Side-chain changes in a nanobody directed at a bacterial ASCH domain-containing protein

The target is a bacterial ASCH domain-containing protein. The site considered here combines a helix bearing aromatic and acidic side chains, an adjoining loop, and largely hydrophobic strands. The binder is a nanobody of 115 residues, and both chains are numbered sequentially rather than by an antibody convention.

Target sequence: MGNKIRHGKGNFKSIGDNMEKESVIKMWKDYILSLGEDEKQTDKTYSAWYFCDNEQDAHELAQLVLEGTKKATASLFDSYEFENDSLPKKGDHSIITNWQGEAICIIKTTNVEVVPFKNVTEEFARTEGEGDKSLRYWKNCHWDYFSREAKAIGKQADENMLVVCEKFEVVYK

Starting binder sequence: QVQLQESGGGLVQPGGSLRLSCAASGSTLPPFLMGWYRQPPGKQREWVATIIIDGIISYADSVKGRFAISRDNAKNTVYLQMNDLKPEDTAVYYCNAYLNLKESWGQGTQVTVSS

The predicted pose of the binder on its target:
């Protein structure tokens, strides 16, 4: 099982850049060493990606993670199936990048649920930590985002679309 | 296309238990996701639980701690163990499944919780 580099979680595009790869590889190496492990012997792997589908949101959301305000993220279930990619699992490591692919921090997944959009809870919206942290704000913003993601794979957003709700903690900055 | 067949519904007293089953056929691969929904009398269909092939399980708040979803991939069957049943659990229960971006639904099985 090898390390993966993705950009735009749920929209698995690769931007591939030597400078981008170097910052991610360096951060992973530094993290593994900080745990007292050998990077060449570890069985730990990572994915690298940025939030959302535009530069402004990718940067703003990464900053919220660094500040400890954002502790969850949401993805469209159909995007995972469309790309034939695995859902996140508890214990997975992700290197969050900015829009340019430069490493910002490492997060570790602590919980994953798959629920219909209309069943996302106030508690999850608060944990995701965006805007005023309300469910109303969460649904407005994610409806717009998921509508774009659904359209890109030939589908339409609706209230019953399945959402991958992932909670995480920052483990390295 | 996956075909789904629910069974196990019936009449039960408050506080009782039922186990629903849903067999999937028409595919040699187990569905990536299976789930249960229900439609109470006079209401819209509502989500109950979801289970992914790799074991991720999710529940609606109204059933957490009382219902348990599980699956047997060798039999292509999903189960819903319903405990501590209440009158508000009365509904037609529907199984659904996702395989290859296509959603399939069963015909439903009636659960009635009444004294």
């Amino acid at each position: 099982m090898g390390n993966k580099i993705r950009h735009g979680k749920g929209n698995f595009k690769s931007i591939g850049d030597n400078m981008e790869k170097e910052s991610v590889i360096k951060m992973w190496k530094d993290y593994i060493l900080s745990l007292g492990e050998d990077e060449k012997q570890t069985d730990k792997t990572y994915s690298a990606w940025y939030f959302c589908d535009n530069e402004q949101d990718a940067h703003e959301l990464a900053q919220l993670v660094l500040e400890g305000t954002k502790k969850a993220t949401a993805s469209l279930f159909d995007s995972y199936e469309f790309e034939n990619d695995s859902l996140p699992k508890k214990g997975d490591h992700s290197i969050i990048t900015n829009w340019q692919g430069e490493a910002i921090c490492i997060i570790k997944t602590t919980n994953v649920e798959v629920v219909p959009f209309k069943n996302v809870t106030e508690e999850f919206a608060r944990t995701e930590g965006e805007g005023d942290k309300s469910l109303r704000y969460w649904k407005n913003c994610h409806w717009d985002y998921f509508s774009r993601e659904a359209k890109a794979i030939g589908k339409q957003a609706d209230e019953n679309m399945l959402v991958v709700c992932e909670k995480f903690e920052v483990v390295y900055k | 296309q996956v075909q789904l067949q629910e069974s196990g519904g019936g009449l039960v007293q408050p506080g009782g238990s039922l186990r629903l089953s849903c067999a999937a056929s028409g595919s040699t691969l187990p569905p990536f996701l299976m789930g249960w929904y229900r439609q109470p009398p006079g209401k819209q269909r509502e989500w109950v639980a979801t289970i992914i092939i790799d074991g991720i399980i999710s529940y609606a708040d109204s059933v957490k701690g009382r219902f348990a979803i599980s699956r047997d991939n060798a039999k292509n069957t999903v189960y819903l163990q319903m405990n501590d049943l209440k009158p508000e659990d009365t509904a037609v229960y529907y199984c659904n499944a996702y395989l290859n971006l296509k959603e399939s639904w069963g015909q439903g099985t009636q659960v009635t919780v009444s004294s």

All structures and binding changes described here are computational predictions, not observations.

In the starting design, binder Phe32 and Leu33 of CDR1 and Tyr98 of CDR3 gather around target Phe77. CDR2 covers target Leu87 and the strand from Val112 to Val114, while the binder's framework Trp47 rests on target Val115, Pro116 and Asn119. Binder Asn100 and Leu101 meet the target helix around Glu81. Each trial alters the best design so far, called the working design, and is compared with it.

In trial 1, the predicted grip of the p.Tyr98His variant on the target tightens. Histidine lies against target Phe77 and Leu162, just as tyrosine does, so the contacts alone do not explain the gain. The smaller ring may fit more comfortably between these hydrophobic neighbours. The change enters the working design.

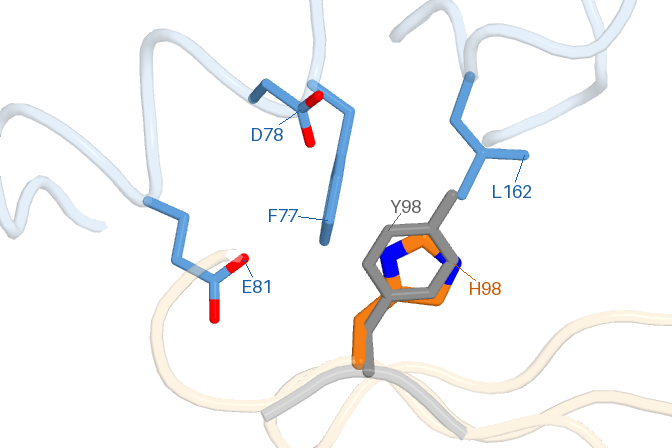
The p.Tyr98His change beside target Phe77, Glu81 and Leu162, with the old side chain in gray, the new one in orange and target residues in blue. Only one of the repeated predictions is pictured each time, with dashes for its possible hydrogen bonds; the text counts only contacts that most of the models share.

Following p.Ile52Pro and p.Leu101Lys in trial 2, the target is expected to be bound less well than by the working design. In CDR2, proline keeps isoleucine's contact with target Leu87 but loses Val114. In CDR3, lysine gains a hydrogen bond to the backbone of target Phe82 but gives up Asp78 and Lys155. Other contacts also lapse, including that of binder Leu33 with target Leu162. Reduced nonpolar packing is a plausible cause, although the changes cannot be judged separately. Neither is kept.

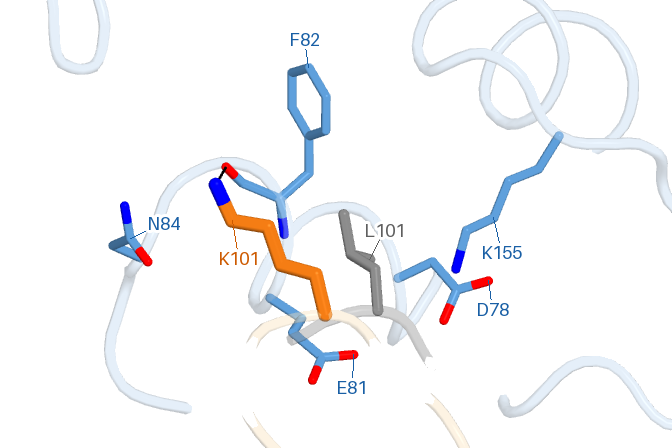
The p.Leu101Lys change with target Asp78, Glu81, Phe82 and Lys155.

Carrying p.Leu33Arg in trial 3, the nanobody is predicted to be a far weaker binder than the working design. Arginine still touches leucine's partners, target Phe77 and Leu162, and binder Ile52 now reaches Phe77 too, but binder Thr50 loses its hydrogen bond to the backbone of target Val114. Placing a long, charged side chain on a hydrophobic patch is probably costly. Leucine stays.

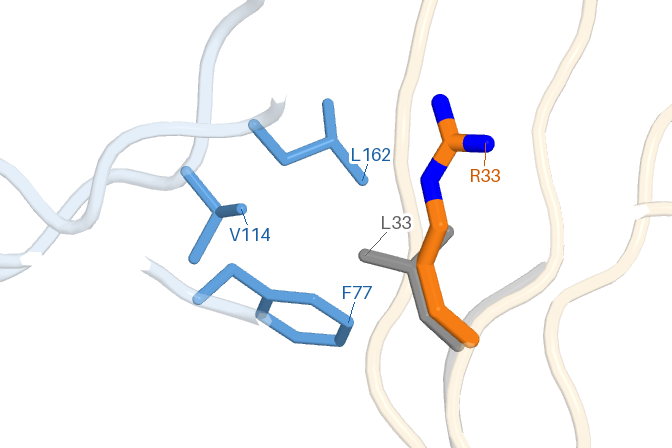
The p.Leu33Arg change with target Phe77, Val114 and Leu162.

For p.Leu33Asp and p.Leu99Lys in trial 4, computed affinity is greatly diminished. Aspartate keeps target Phe77, loses Leu162 and brings its negative charge close to that of Glu81. Binder Phe32 also parts from target Phe77, Glu81 and Leu87, although binder Ile52 gains contact with Phe77. Position 99 of CDR3 only grazes target Glu81 as either leucine or lysine, which makes aspartate the likelier, though unproven, cause. Both changes are discarded.

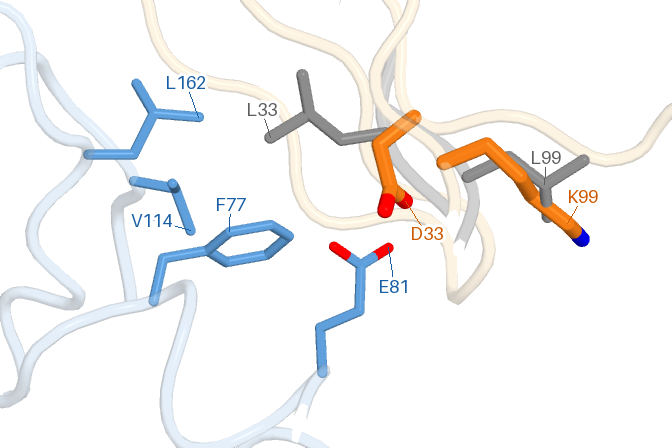
The p.Leu33Asp and p.Leu99Lys changes with target Phe77, Glu81, Val114 and Leu162.

Carrying p.Ser58Arg and p.His98Asn in trial 5, the binder is modelled to bind far worse than the working design. Beforehand, Ser58 of CDR2 sits against target Glu113 and hydrogen-bonds to the Val114 backbone, while binder His98 meets target Phe77 and Leu162. The variant cannot be placed reliably on the target, so its contacts are unknown. Crowding by arginine and loss of the histidine ring are both possible explanations, and neither change is adopted.

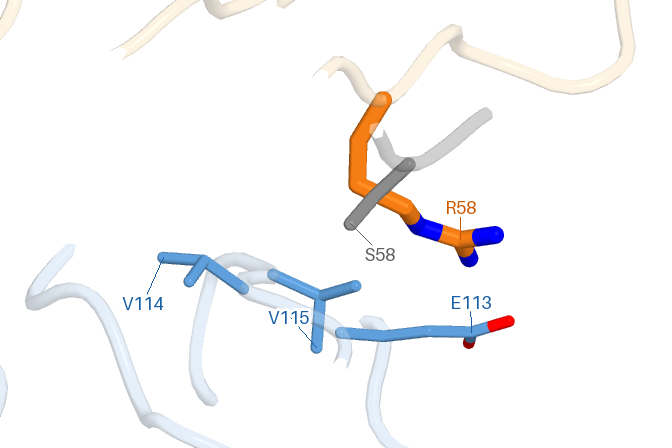
The p.Ser58Arg change with target Glu113, Val114 and Val115.

When p.Lys102Val is introduced in trial 6, predicted binding is left essentially unchanged. Neither side chain makes a lasting contact with the target from this CDR3 position, which may be why removing the charge matters so little. The working design keeps lysine.

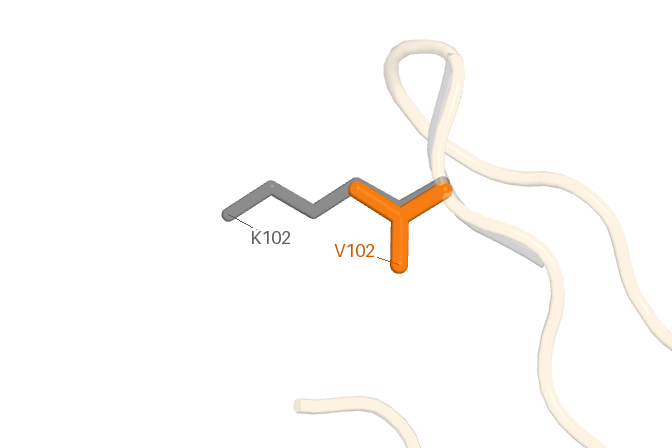
The p.Lys102Val change, with no target residue near enough to be drawn.

In trial 7, the modelled grip of the variant with p.Phe32Arg and p.Ile53Val tightens. Phenylalanine rests against target Phe77, Glu81 and Leu87. Arginine keeps the Phe77 contact and adds hydrogen bonds to the backbone of target Tyr80 and Asp85, while neighbouring binder Leu33 gains target Val114. Arginine plausibly suits this junction of helix and loop because its aliphatic stem can lie on a ring while its tip donates hydrogen bonds to carbonyl oxygens. Position 53 of CDR2 has no persistent target contact before or after, but an indirect contribution cannot be excluded. Both changes are carried forward.

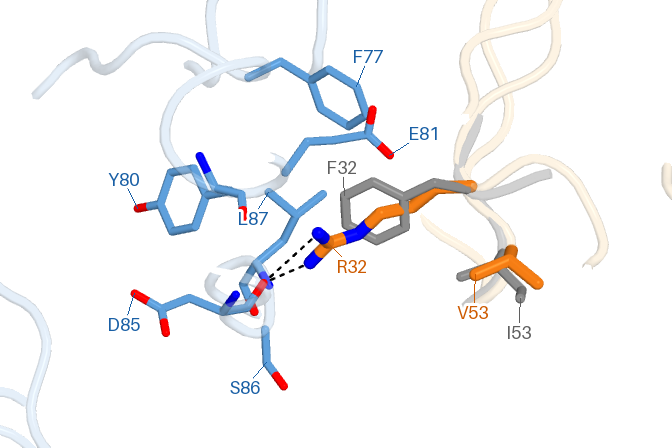
The p.Phe32Arg and p.Ile53Val changes with target Phe77, Tyr80, Glu81, Asp85 and Leu87.

Following p.Leu33Ile in trial 8, the target is predicted to be bound less well than by the updated working design. Both isomers touch target Phe77, Val114 and Leu162. Binder Ile56 loses target Leu87, but this alone need not explain the result. Isoleucine branches closer to the backbone, which suggests that shape matters here as well as hydrophobicity. Leucine is retained.

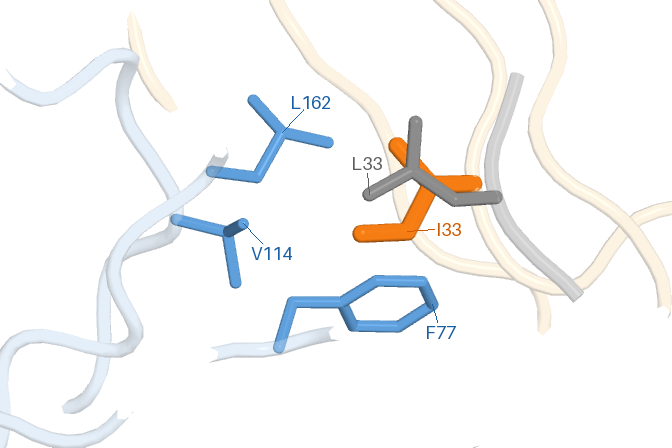
The p.Leu33Ile change with target Phe77, Val114 and Leu162.

Carrying p.Ile56Val and p.Ile57Glu in trial 9, the nanobody is expected to be about as strong a binder as the working design. The shorter valine in CDR2 holds target Val112 but no longer reaches Leu87, and binder position 57 has no stable contact as either residue. Elsewhere, binder Leu101 gains packing against target Lys155, while binder Arg32 loses target Phe77. These shifts may be minor or may offset one another. The pair is not kept.

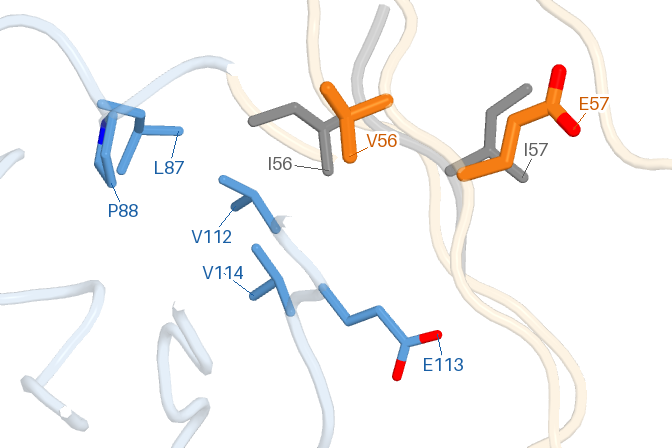
The p.Ile56Val and p.Ile57Glu changes with target Leu87, Val112 and Glu113.

For p.Ile56Tyr in trial 10, predicted affinity is diminished. Tyrosine keeps target Val112, exchanges Leu87 for Lys89 and forms a hydrogen bond to the backbone of target Lys90. Meanwhile, binder Arg32 loses its bond to target Tyr80. The bulky ring may shift the way the binder sits, at a cost that the new hydrogen bond does not repay. Isoleucine stays.

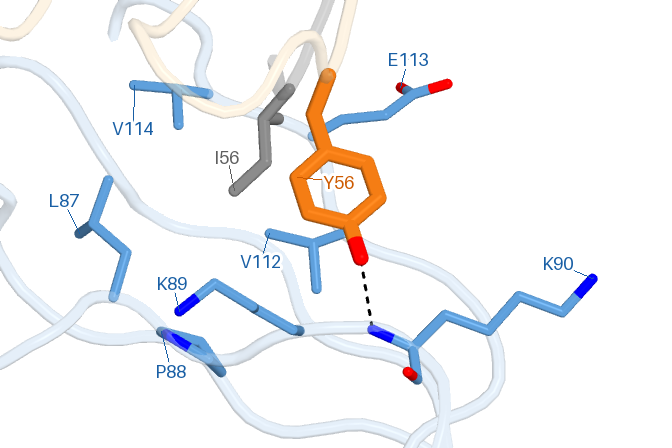
The p.Ile56Tyr change with target Leu87, Lys89, Lys90 and Val112.

Carrying p.Arg32Lys and p.Leu99Asn in trial 11, the binder is computed to bind much like the working design. Lysine preserves the contact with target Phe77 and the bond to the Asp85 backbone, though not the bond to Tyr80. Asparagine, like leucine, merely brushes target Glu81. A long, positively charged side chain therefore seems adequate at binder position 32 even without the full hydrogen bonding of arginine. Neither change is taken up.

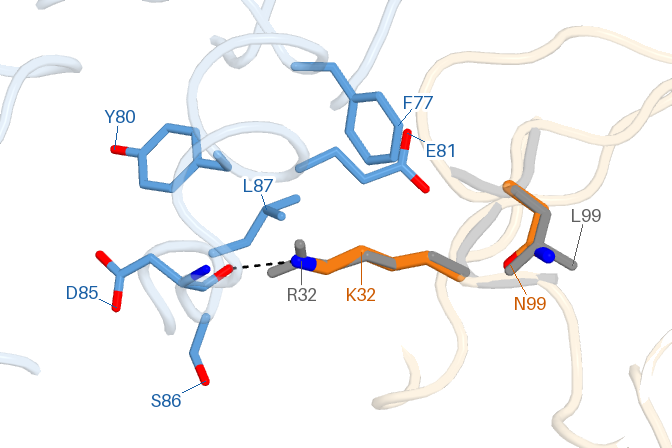
The p.Arg32Lys and p.Leu99Asn changes with target Phe77, Tyr80, Glu81 and Asp85.

When p.Ile56Leu is introduced in trial 12, modelled binding is essentially unaltered. Leucine touches target Val112 and lets go of Leu87, as valine does. That Leu87 contact thus appears dispensable, and the penalty for tyrosine more likely reflects its size or shape. The working design keeps isoleucine.

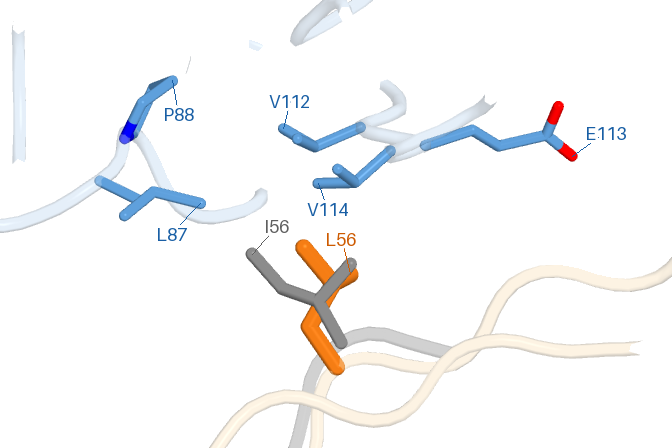
The p.Ile56Leu change with target Leu87, Val112 and Val114.

In trial 13, the predicted grip of the p.Asn100Arg variant neither tightens nor loosens appreciably. This CDR3 residue bonds to target Glu81 through its own backbone, which arginine does as well as asparagine. A salt bridge also appears between binder Arg32 and target Glu81, with no evident net benefit. The change is set aside.

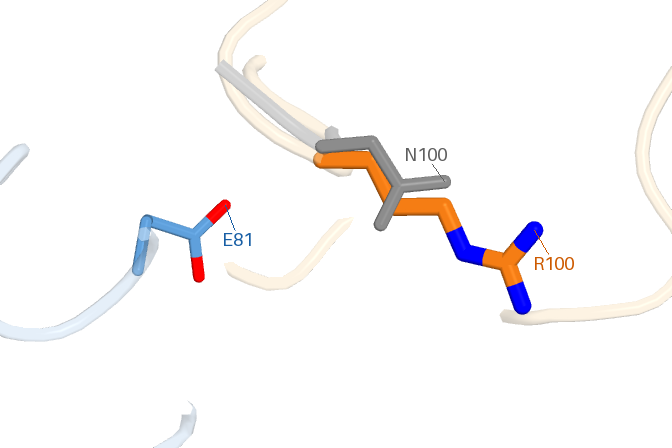
The p.Asn100Arg change with target Glu81.

Following p.Leu33Pro and p.Leu99Ile in trial 14, the target is expected to be bound more weakly. Proline retains target Phe77 and Leu162 but loses Val114, and isoleucine gives up a marginal contact with target Glu81. The hydrogen bonds from binder Arg32 to target Tyr80 and from binder Thr50 to target Val114 disappear, as does the packing of binder Ser58 against target Glu113. Proline's short reach and constrained backbone could account for this, although its effect is not isolated. Both changes are dropped.

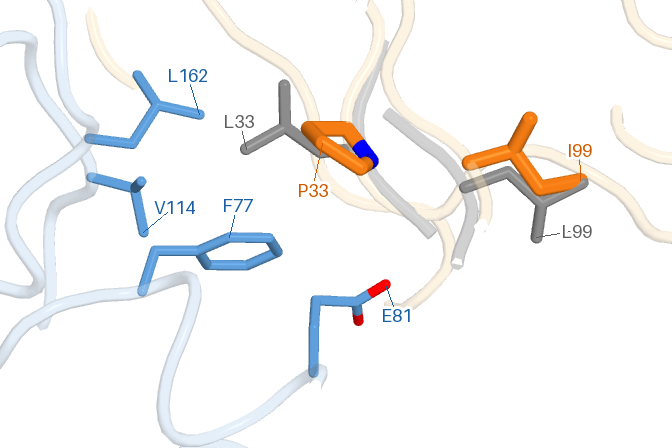
The p.Leu33Pro and p.Leu99Ile changes with target Phe77, Glu81, Val114 and Leu162.

Carrying p.Leu99Tyr in trial 15, the nanobody is predicted to differ little in strength from the working design. The ring only skims target Glu81, as leucine does, and the backbone bond from binder Asn100 to that residue is lost without clear cost. Binder position 99 appears peripheral, and it remains leucine.

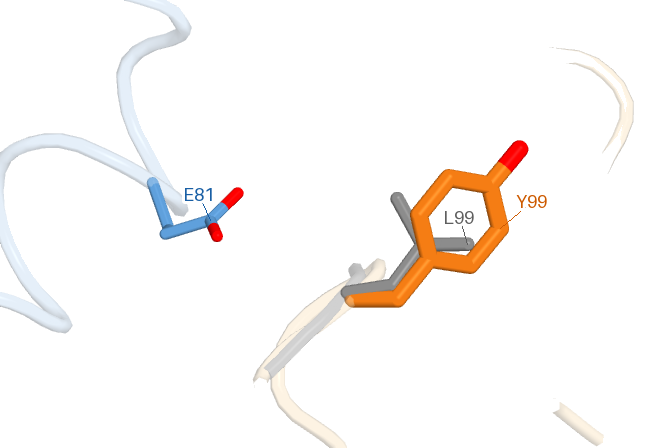
The p.Leu99Tyr change with target Glu81.

For p.Asn100Phe in trial 16, computed affinity is retained at about the same level. Phenylalanine makes the same backbone hydrogen bond to target Glu81 as asparagine and arginine, consistent with a side chain that contributes little. The change is not adopted.

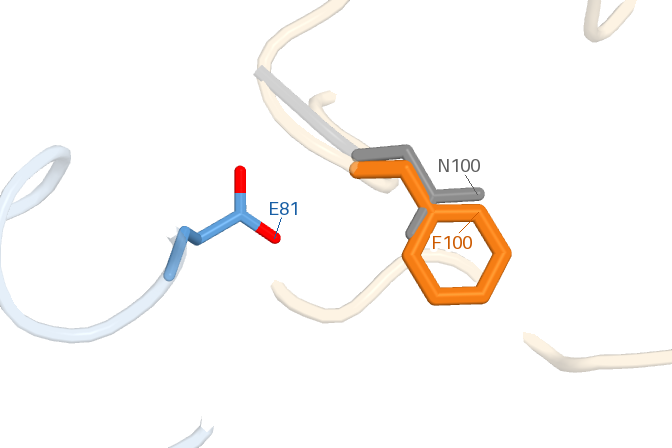
The p.Asn100Phe change with target Glu81.

The best design overall is that of trial 7, which carries p.Phe32Arg, p.Ile53Val and p.Tyr98His. It is predicted to bind far better than the starting design, and its interface is modelled with confidence.

Final binder sequence: QVQLQESGGGLVQPGGSLRLSCAASGSTLPPRLMGWYRQPPGKQREWVATIIVDGIISYADSVKGRFAISRDNAKNTVYLQMNDLKPEDTAVYYCNAHLNLKESWGQGTQVTVSS

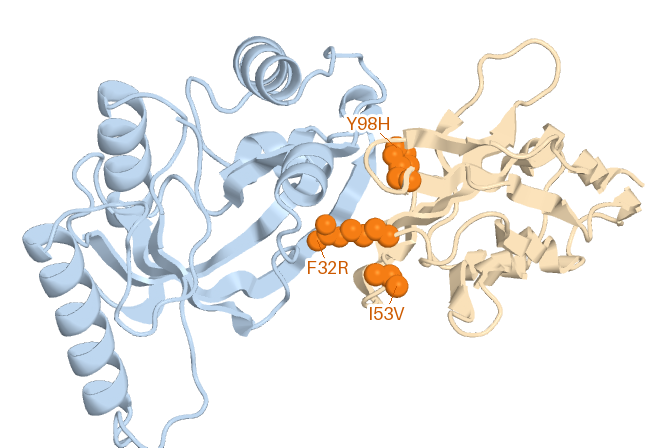
The whole final complex, with the target in pale blue, the binder in pale orange and the side chains that differ from the start as orange spheres.

Against this target, the predictions favor a close fit to the hydrophobic patch of Phe77, Val114 and Leu162, bordered by hydrogen bonds to the target backbone. On the binder, this means leucine at position 33 and histidine in preference to tyrosine at 98. Position 32 is best served by a long, positively charged donor, arginine or apparently lysine, though both are seen only alongside Val53. Position 56 suits an aliphatic side chain that reaches target Val112. Binder Trp47, Ile52 and Leu101 supply further nonpolar packing, and the small polar Thr50 and Ser58 bond to the target strand, but none of these is varied alone.

Binder positions 99, 100 and 102 tolerate quite different side chains with no predicted gain. The predictions argue against charge or altered shape at 33 and against a bulky ring such as tyrosine at 56. They also disfavor proline at 52 combined with lysine at 101, and arginine at 58 combined with asparagine at 98.